Designing a minibinder against a bacterial DUF3990 domain-containing protein

The target is a bacterial DUF3990 domain-containing protein, possibly a single domain of it: MIDKFEYYHGAALVRVVDDPRCYSIKKRGQQGYLVNDAIFVFLKYSTKSRSPWEFSFDAEDVLHNNLMQEEYGEAFLGLICGGDGICGLGWSEAKELLGGQAGRIAAGRKHNRSYSVWGTTGEWKRKISLRRWPALLFEPVTGIEMLGEEYATSN

The starting binder, which is the first working design: QGREVIVTANPEDDPDRRFTRESAKRLLLYFAMFLEESGKYDVDISYDEDDPNTLIARIRRKAQ

The two are predicted to dock like this:
Amino acid sequence: MIDKFEYYHGAALVRVVDDPRCYSIKKRGQQGYLVNDAIFVFLKYSTKSRSPWEFSFDAEDVLHNNLMQEEYGEAFLGLICGGDGICGLGWSEAKELLGGQAGRIAAGRKHNRSYSVWGTTGEWKRKISLRRWPALLFEPVTGIEMLGEEYATSN
Amino acid sequence: QGREVIVTANPEDDPDRRFTRESAKRLLLYFAMFLEESGKYDVDISYDEDDPNTLIARIRRKAQ
Repeated sequence: MIDKFEYYHGAALVRVVDDPRCYSIKKRGQQGYLVNDAIFVFLKYSTKSRSPWEFSFDAEDVLHNNLMQEEYGEAFLGLICGGDGICGLGWSEAKELLGGQAGRIAAGRKHNRSYSVWGTTGEWKRKISLRRWPALLFEPVTGIEMLGEEYATSN
Repeated sequence: QGREVIVTANPEDDPDRRFTRESAKRLLLYFAMFLEESGKYDVDISYDEDDPNTLIARIRRKAQ
């Protein structure tokens, strides 16, 4: 027998394995995974067939992700929206949506659109592309430091 | 030989959430099933020789 969570977690993690920047995944807790020994990922799933999808974060979830953010610099969420897709967030963004406390995050999407996301504190100002998962795990911090290093010689 | 991805699960890594060796095995086996059904991967699952509580899935993307 296959449990529903195994299907949903499997679907999200297959996308991570398929990314050429992934070389390892270690299960870290019931809902957590450590990618490349450095990138903490926390998965939540909803089985609803239609938008919107809701995800509960209890106090233990908040504490765990806060600790992982401190340890690894950031923690990442995969919000698995039924059979629709995966809404990828940084824990920094999720904390803002939750007001730093236990609560709920919801994601909604119309066909061929990006995710709208909201939480206890209101709606997030930006839409979240389906392409963000799993790319957000591997995207470097963009900024002047990266550009400066890459422009040591002229293009 | 293609790129290898290592996936591990150890129930001792989450002392506050007690899951069994059997549930860790089921998670990895079903994950391997998804990968193998895609036709893109070869997957080997074994126990770690140095830690019998750790399951290891070795995943190699097939060429092309």

All structures and outcomes here are computed predictions, and none has been measured experimentally.

Does the V5M/F34E variant lose or gain affinity relative to the working design? It loses predicted affinity, and no reliable bound structure emerges. The binder's V5, on its first strand, rests against the target's V17, C22 and Y23, while its helical F34 covers target Y7 and G10. Methionine may fit the first site poorly, and glutamate brings a charge to a largely nonpolar patch, so either could be responsible.

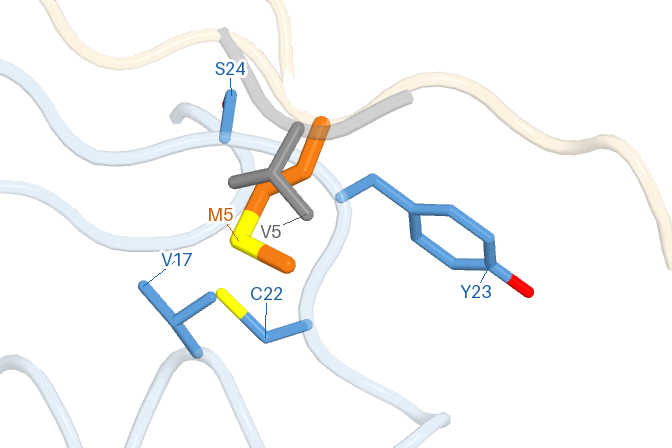
V5M beside target V17, C22, Y23 and S24, with the old side chain gray, the new one orange and target residues blue. Here and below, any dashes link polar atoms that lie close in one sampled model; the description keeps to bonds found in a majority of the models.

Is it true that with Y30F/Y41F the binder no longer binds as well as the working design? No, it is predicted to bind about as well. Each change removes a hydroxyl and keeps a ring. On the helix, F30 still touches target I2 and E6 and adds Y7. On the second strand, F41 trades a hydrogen bond to target D18 for packing against V17 and D18, while binder K40 gains a salt bridge to D18. The hydroxyls seem dispensable, but the working design stays unchanged.

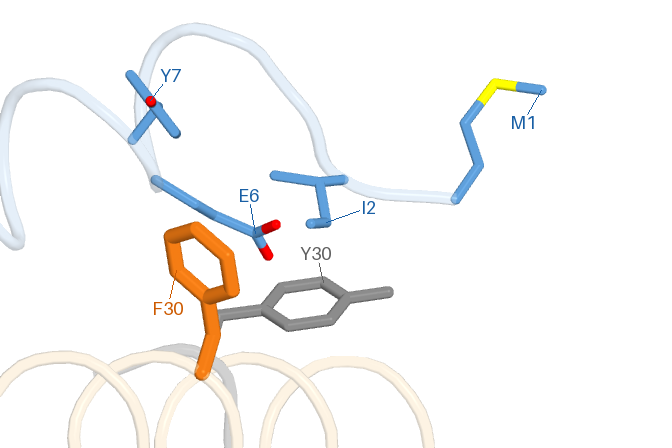
Y30F with target M1, I2, E6 and Y7.

How does V5P/F34R alter the interaction with the target? The predicted interaction is diminished, and the binder cannot be placed with confidence. Proline lacks a backbone amide hydrogen and tends to distort strands, while arginine puts a charge where F34 lay against target Y7 and G10. This trial cannot separate those effects.

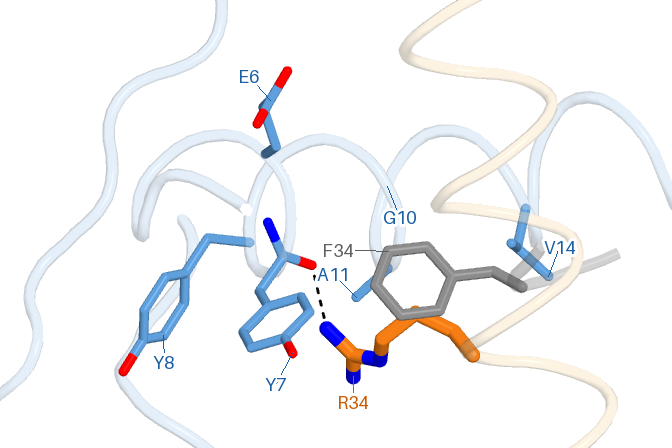
F34R with target E6, Y7, Y8, G10, A11 and V14.

Does A9L retain, exceed or fall short of the working design's binding? It exceeds it by a large predicted margin. Alanine on the binder's first strand only grazes target K27, whereas leucine packs against it. Lysine has a long hydrocarbon stem beneath its charge, which probably suits the larger nonpolar side chain. Elsewhere, binder F19 gains contact with target F5, and binder S23 packs against and hydrogen-bonds to target E6. As the only change, A9L earns the credit and joins the working design.

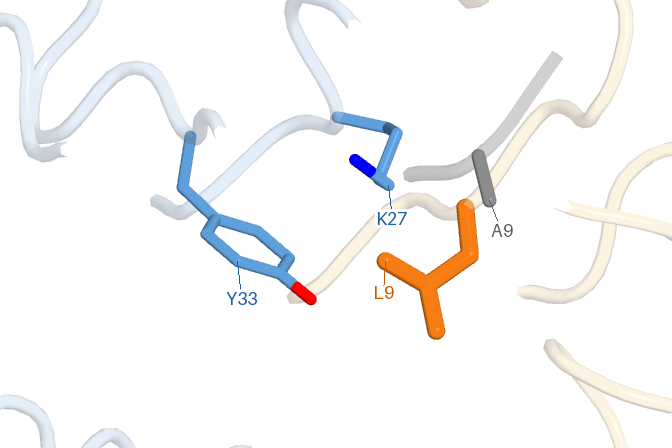
A9L with target K27 and Y33.

Does D14L/F31T improve binding? No, it is roughly neutral in the prediction and is not kept. The binder's loop residue D14 touches target G29 and Q30, but leucine finds no lasting partner. On the helix, F31 spans target L13, V14 and V17, while the smaller threonine reaches only V14. Binder L35 picks up target V17, which may partly compensate.

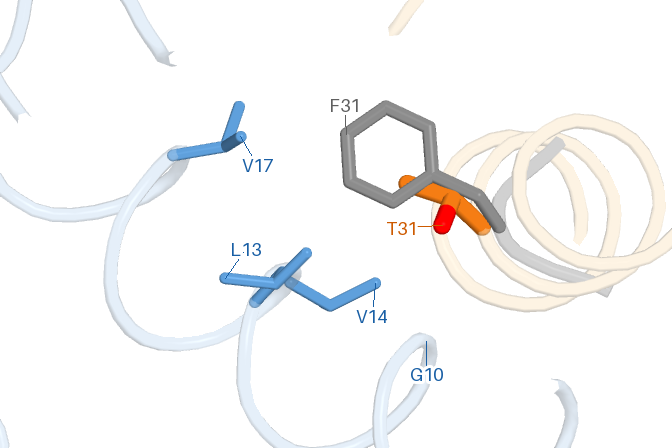
F31T with target G10, L13, V14 and V17.

Is affinity lost or gained with R26H/F34R? Predicted affinity is lost. Both changes lie on the binder's helix. H26 touches target I2 and E6 but lacks arginine's salt bridge to E6. F34 covers target Y7, G10, A11 and V14, of which R34 keeps only A11. Binder S23, L27 and Y30 also lose packing, although F31 gains target G10. Small glycine and alanine residues leave a shallow surface that plausibly favors a flat ring, but the missing salt bridge could matter too.

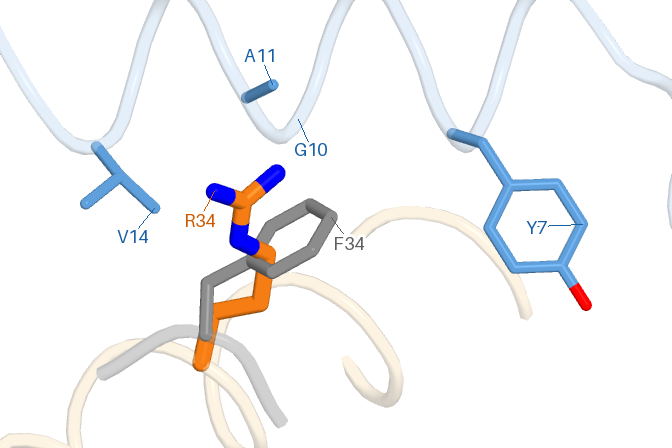
F34R with target Y7, G10, A11 and V14.

True or false: with I6L/F31P, does the binder fall behind the working design? True, it is predicted to bind far less well. L6 preserves the strand's backbone hydrogen bonds to target Y23 and I25. P31 touches target G10 and V14 but gives up L13 and V17, and binder R3 and F34 lose contacts too. Since threonine is tolerated at position 31, proline's disruption of the helix is a likelier cause than losing the ring, though I6L may contribute.

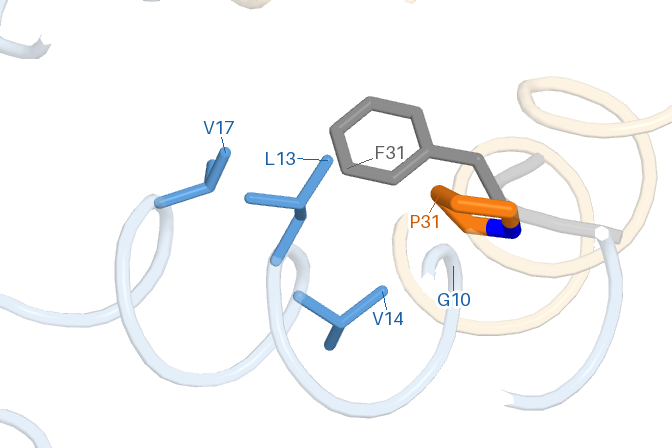
F31P with target G10, L13, V14 and V17.

What does V7F/R61M do to the interaction? It greatly diminishes the modelled interaction. On the first strand, F7 reaches target L13 and Y33 in addition to valine's partner, I25. On the third strand, M61 loses arginine's salt bridge to target D18, and binder D14 and S23 also shed packing. The lost charge pair, crowding by the ring, or both may outweigh the added contacts.

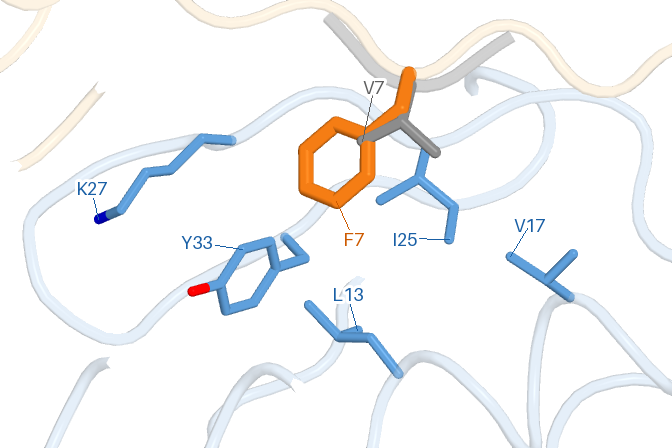
V7F with target L13, V17, I25, K27 and Y33.

Does L27K/R61I match, surpass or fall short of the working design? Its predicted binding falls far short. On the helix, L27 lies against target E6 and Y33, whereas lysine forms a salt bridge with E6 and loses Y33. I61 gives up the bridge to target D18, and binder D14, F19 and S23 lose contacts as well. The new charge pair may not repay the cost of partly burying lysine, although neither change is tested alone.

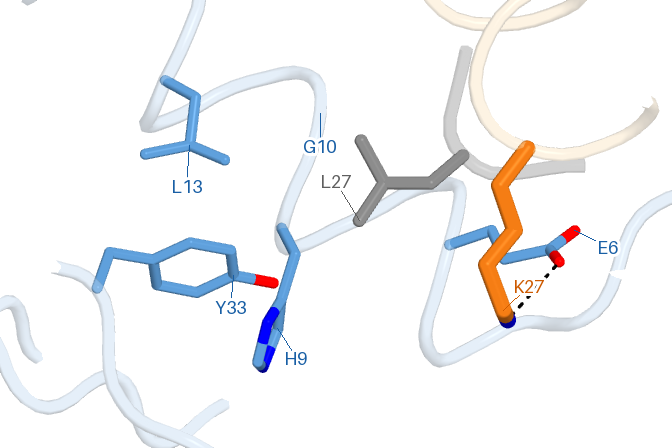
L27K with target E6, H9, G10, L13 and Y33.

Does N10S/L35A improve binding? Yes, predicted binding improves, and both changes are carried forward. Binder loop position 10 only brushes target K27 before and after, and shortening helical L35 reduces its contact with target V14. Elsewhere, binder L9 gains target Y33 and binder L27 gains target H9 and G10, while binder R3 lets go of target P20 and C22. Alanine might let the helix settle differently, but the contacts at the changed positions do not explain the gain.

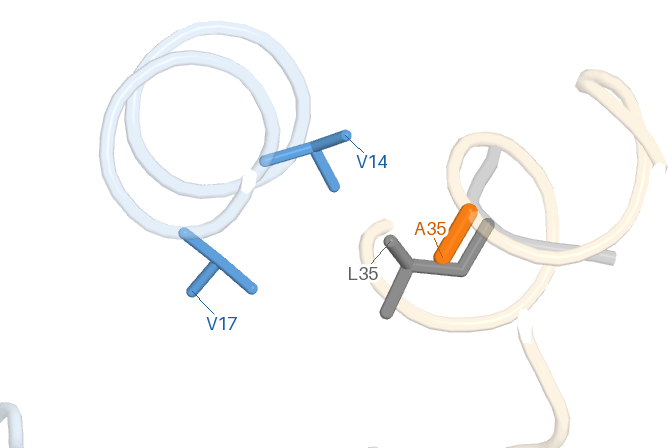
L35A with target V14 and V17.

Would you expect D16E/F19N to lose or gain affinity? It loses computed affinity. In the binder's loop, D16 sits near the like charge of target E60, and E16 has no persistent contact. F19 lies against target F5 and K27, and the smaller, polar asparagine holds neither. Binder R18 also loses target Q30, and binder L27 loses target G10. Losing the ring's packing may outweigh any relief from repulsion.

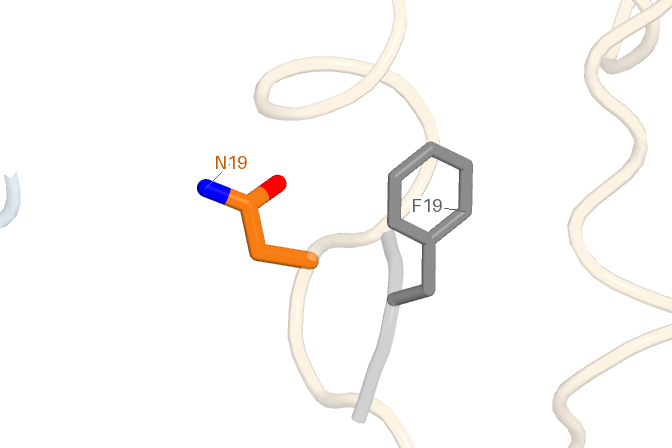
F19N, with the earlier binder laid onto the new pose and no target residue near enough to draw.

Is it true that R26M/Y30L binds less well than the working design? Yes, far less well in the prediction. On the helix, position 26 shifts from target E6 to I2, and L30 barely reaches target E6 and Y7, where tyrosine packed. Binder R18 and L27 again lose contacts. A positive charge near the acidic E6 and a broad ring near Y7 probably suit this surface, but their separate contributions are unknown.

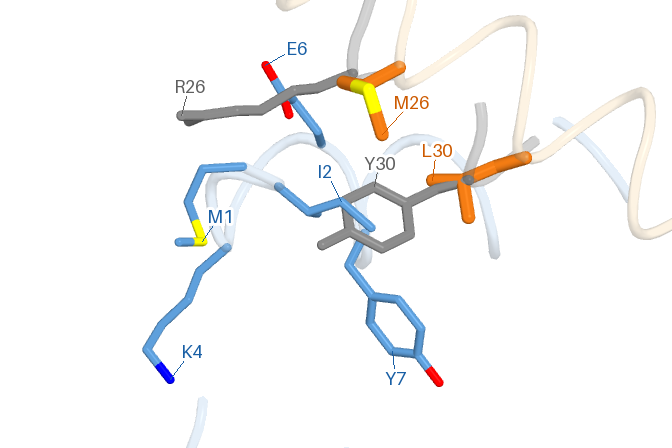
R26M/Y30L with target M1, I2, K4, E6 and Y7.

How does L27N/Y30V affect the interaction? The predicted interaction is greatly diminished, leaving no dependable bound arrangement. The binder's L27 nestles among target E6, H9, G10 and Y33, with binder Y30 a helical turn away against target E6 and Y7. Polar asparagine and short, branched valine probably cover this patch poorly, and neither favors a helix.

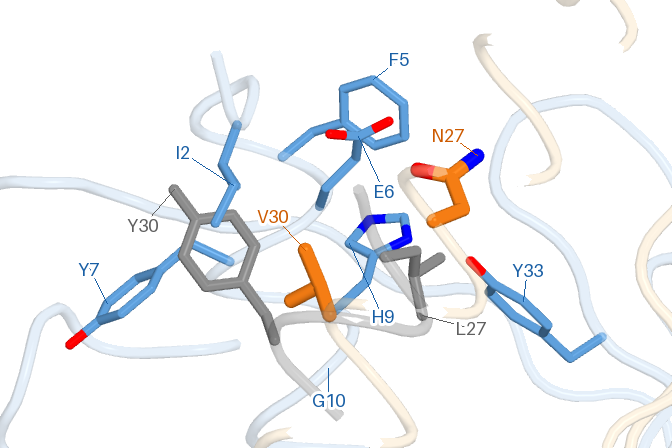
L27N/Y30V with target I2, F5, E6, Y7, H9, G10 and Y33.

Does S23Q/L27Q retain, exceed or fall short of the working design's binding? It is predicted to fall far short, with no trustworthy placement on the target. Helical S23 only skims target F5 and E6, so it has little packing to lose. Replacing the well-packed binder L27 with a polar amide seems the likelier problem, though S23Q cannot be cleared.

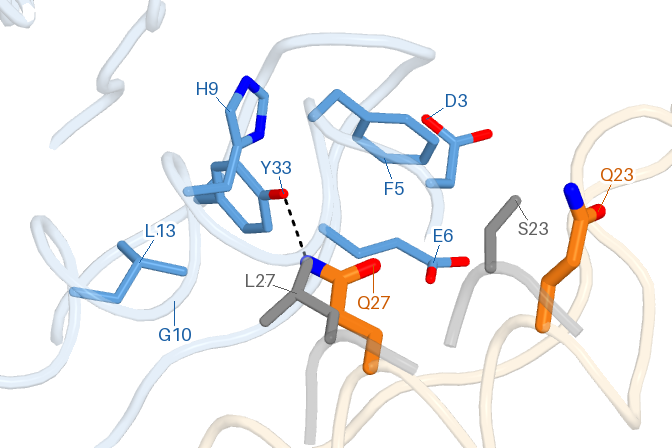
S23Q/L27Q with target D3, F5, E6, H9, G10, L13 and Y33.

Does L9E/K40Q improve binding? No, predicted binding is far worse, and the bound structure is uncertain. Glutamate might seem a natural partner for target K27, but it removes the leucine that packs against K27 and Y33. Meanwhile, K40Q removes the charge behind a salt bridge from a binder loop to target D18. Either loss could account for the result.

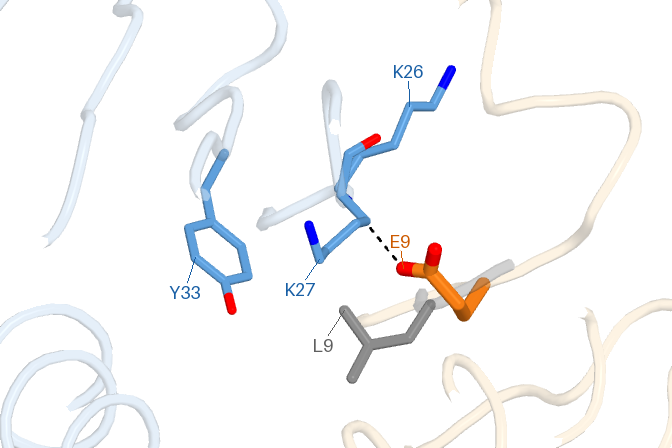
L9E with target K26, K27 and Y33.

Does L27K/K40H lose or gain affinity? It loses a great deal of predicted affinity, and no convincing complex is found. Lysine again puts a charge in the binder's leucine site beside target Y33, while histidine, usually neutral, is unlikely to replace K40's salt bridge to target D18. Every polar replacement of L27 so far accompanies a large decline, though always alongside another change.

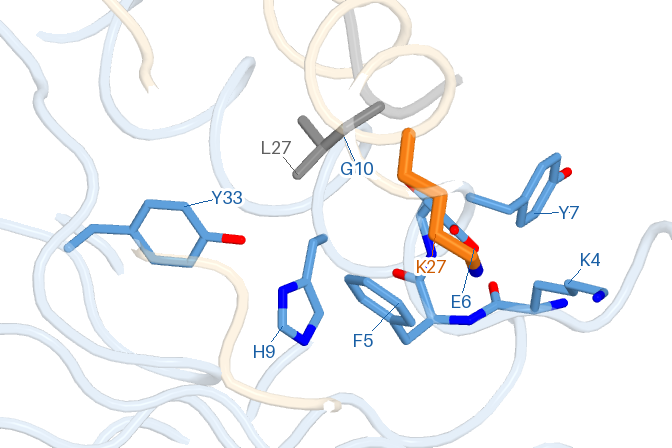
L27K, with the variant laid onto the earlier design's pose, beside target K4, F5, E6, Y7, H9, G10 and Y33.

Is it true that with V7I/S23M the binder no longer binds as well? No, it is predicted to bind better, and both changes are kept. I7 maintains the strand's contact with target I25. On the helix, M23 packs against target F5 and E6, which serine hardly reached. Binder L9, L27 and F34 lose contact with target Y33, G10 and V14, respectively. Methionine's flexible, nonpolar reach is a plausible source of the gain, but isoleucine may share the credit.

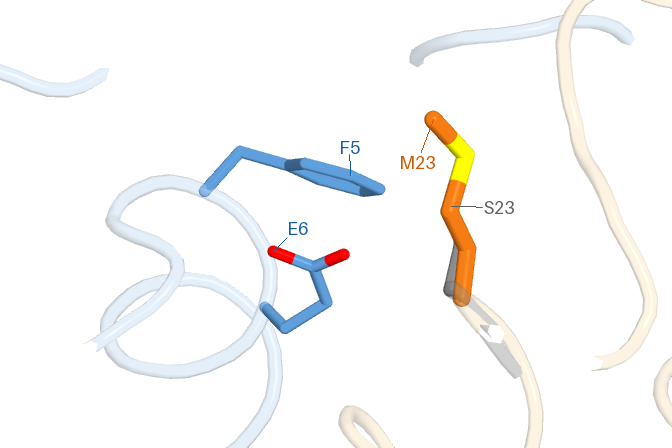
S23M with target F5 and E6.

The best design overall carries V7I/A9L/N10S/S23M/L35A, has a confidently modelled interface and is predicted to bind far better than the start: QGREVIITLSPEDDPDRRFTREMAKRLLLYFAMFAEESGKYDVDISYDEDDPNTLIARIRRKAQ

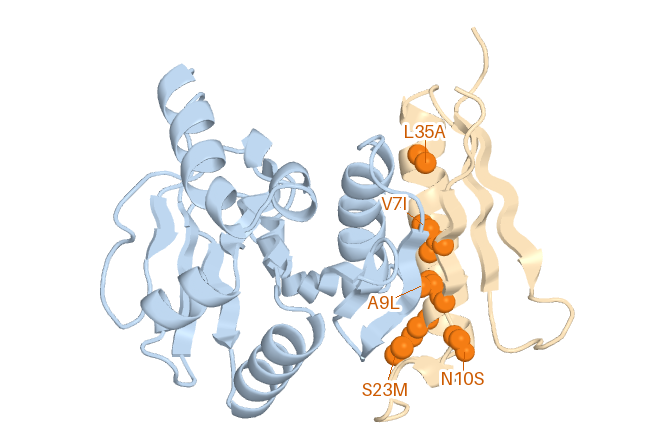
The whole final complex, with the target pale blue, the binder pale orange and side chains that differ from the start as orange spheres.

Against this target, the predictions favor a binder strand whose backbone, at I6 and T8, pairs with the target's Y23 to I25 stretch. Its side chains at 5, 7 and 9 are best nonpolar and moderate in size, with the clearest evidence for leucine at 9 against target K27. On the binder's helix, they favor methionine at 23 near target F5, arginine at 26 near target D3 and E6, leucine at 27 beside target H9 and Y33, and aromatic rings at 30 and 34 around target Y7. Binder positions 31 and 35 can accept smaller residues.

The favored designs also keep binder F19 against target F5 and K27, and positive binder residues at 40 and 61 beside target D18. Although the evidence comes from paired changes, the predictions argue against proline at binder positions 5 or 31, a bulky ring at 7, polar residues at 19 or 27, charges at 9 or 34, and removing the positive charges that face target D18.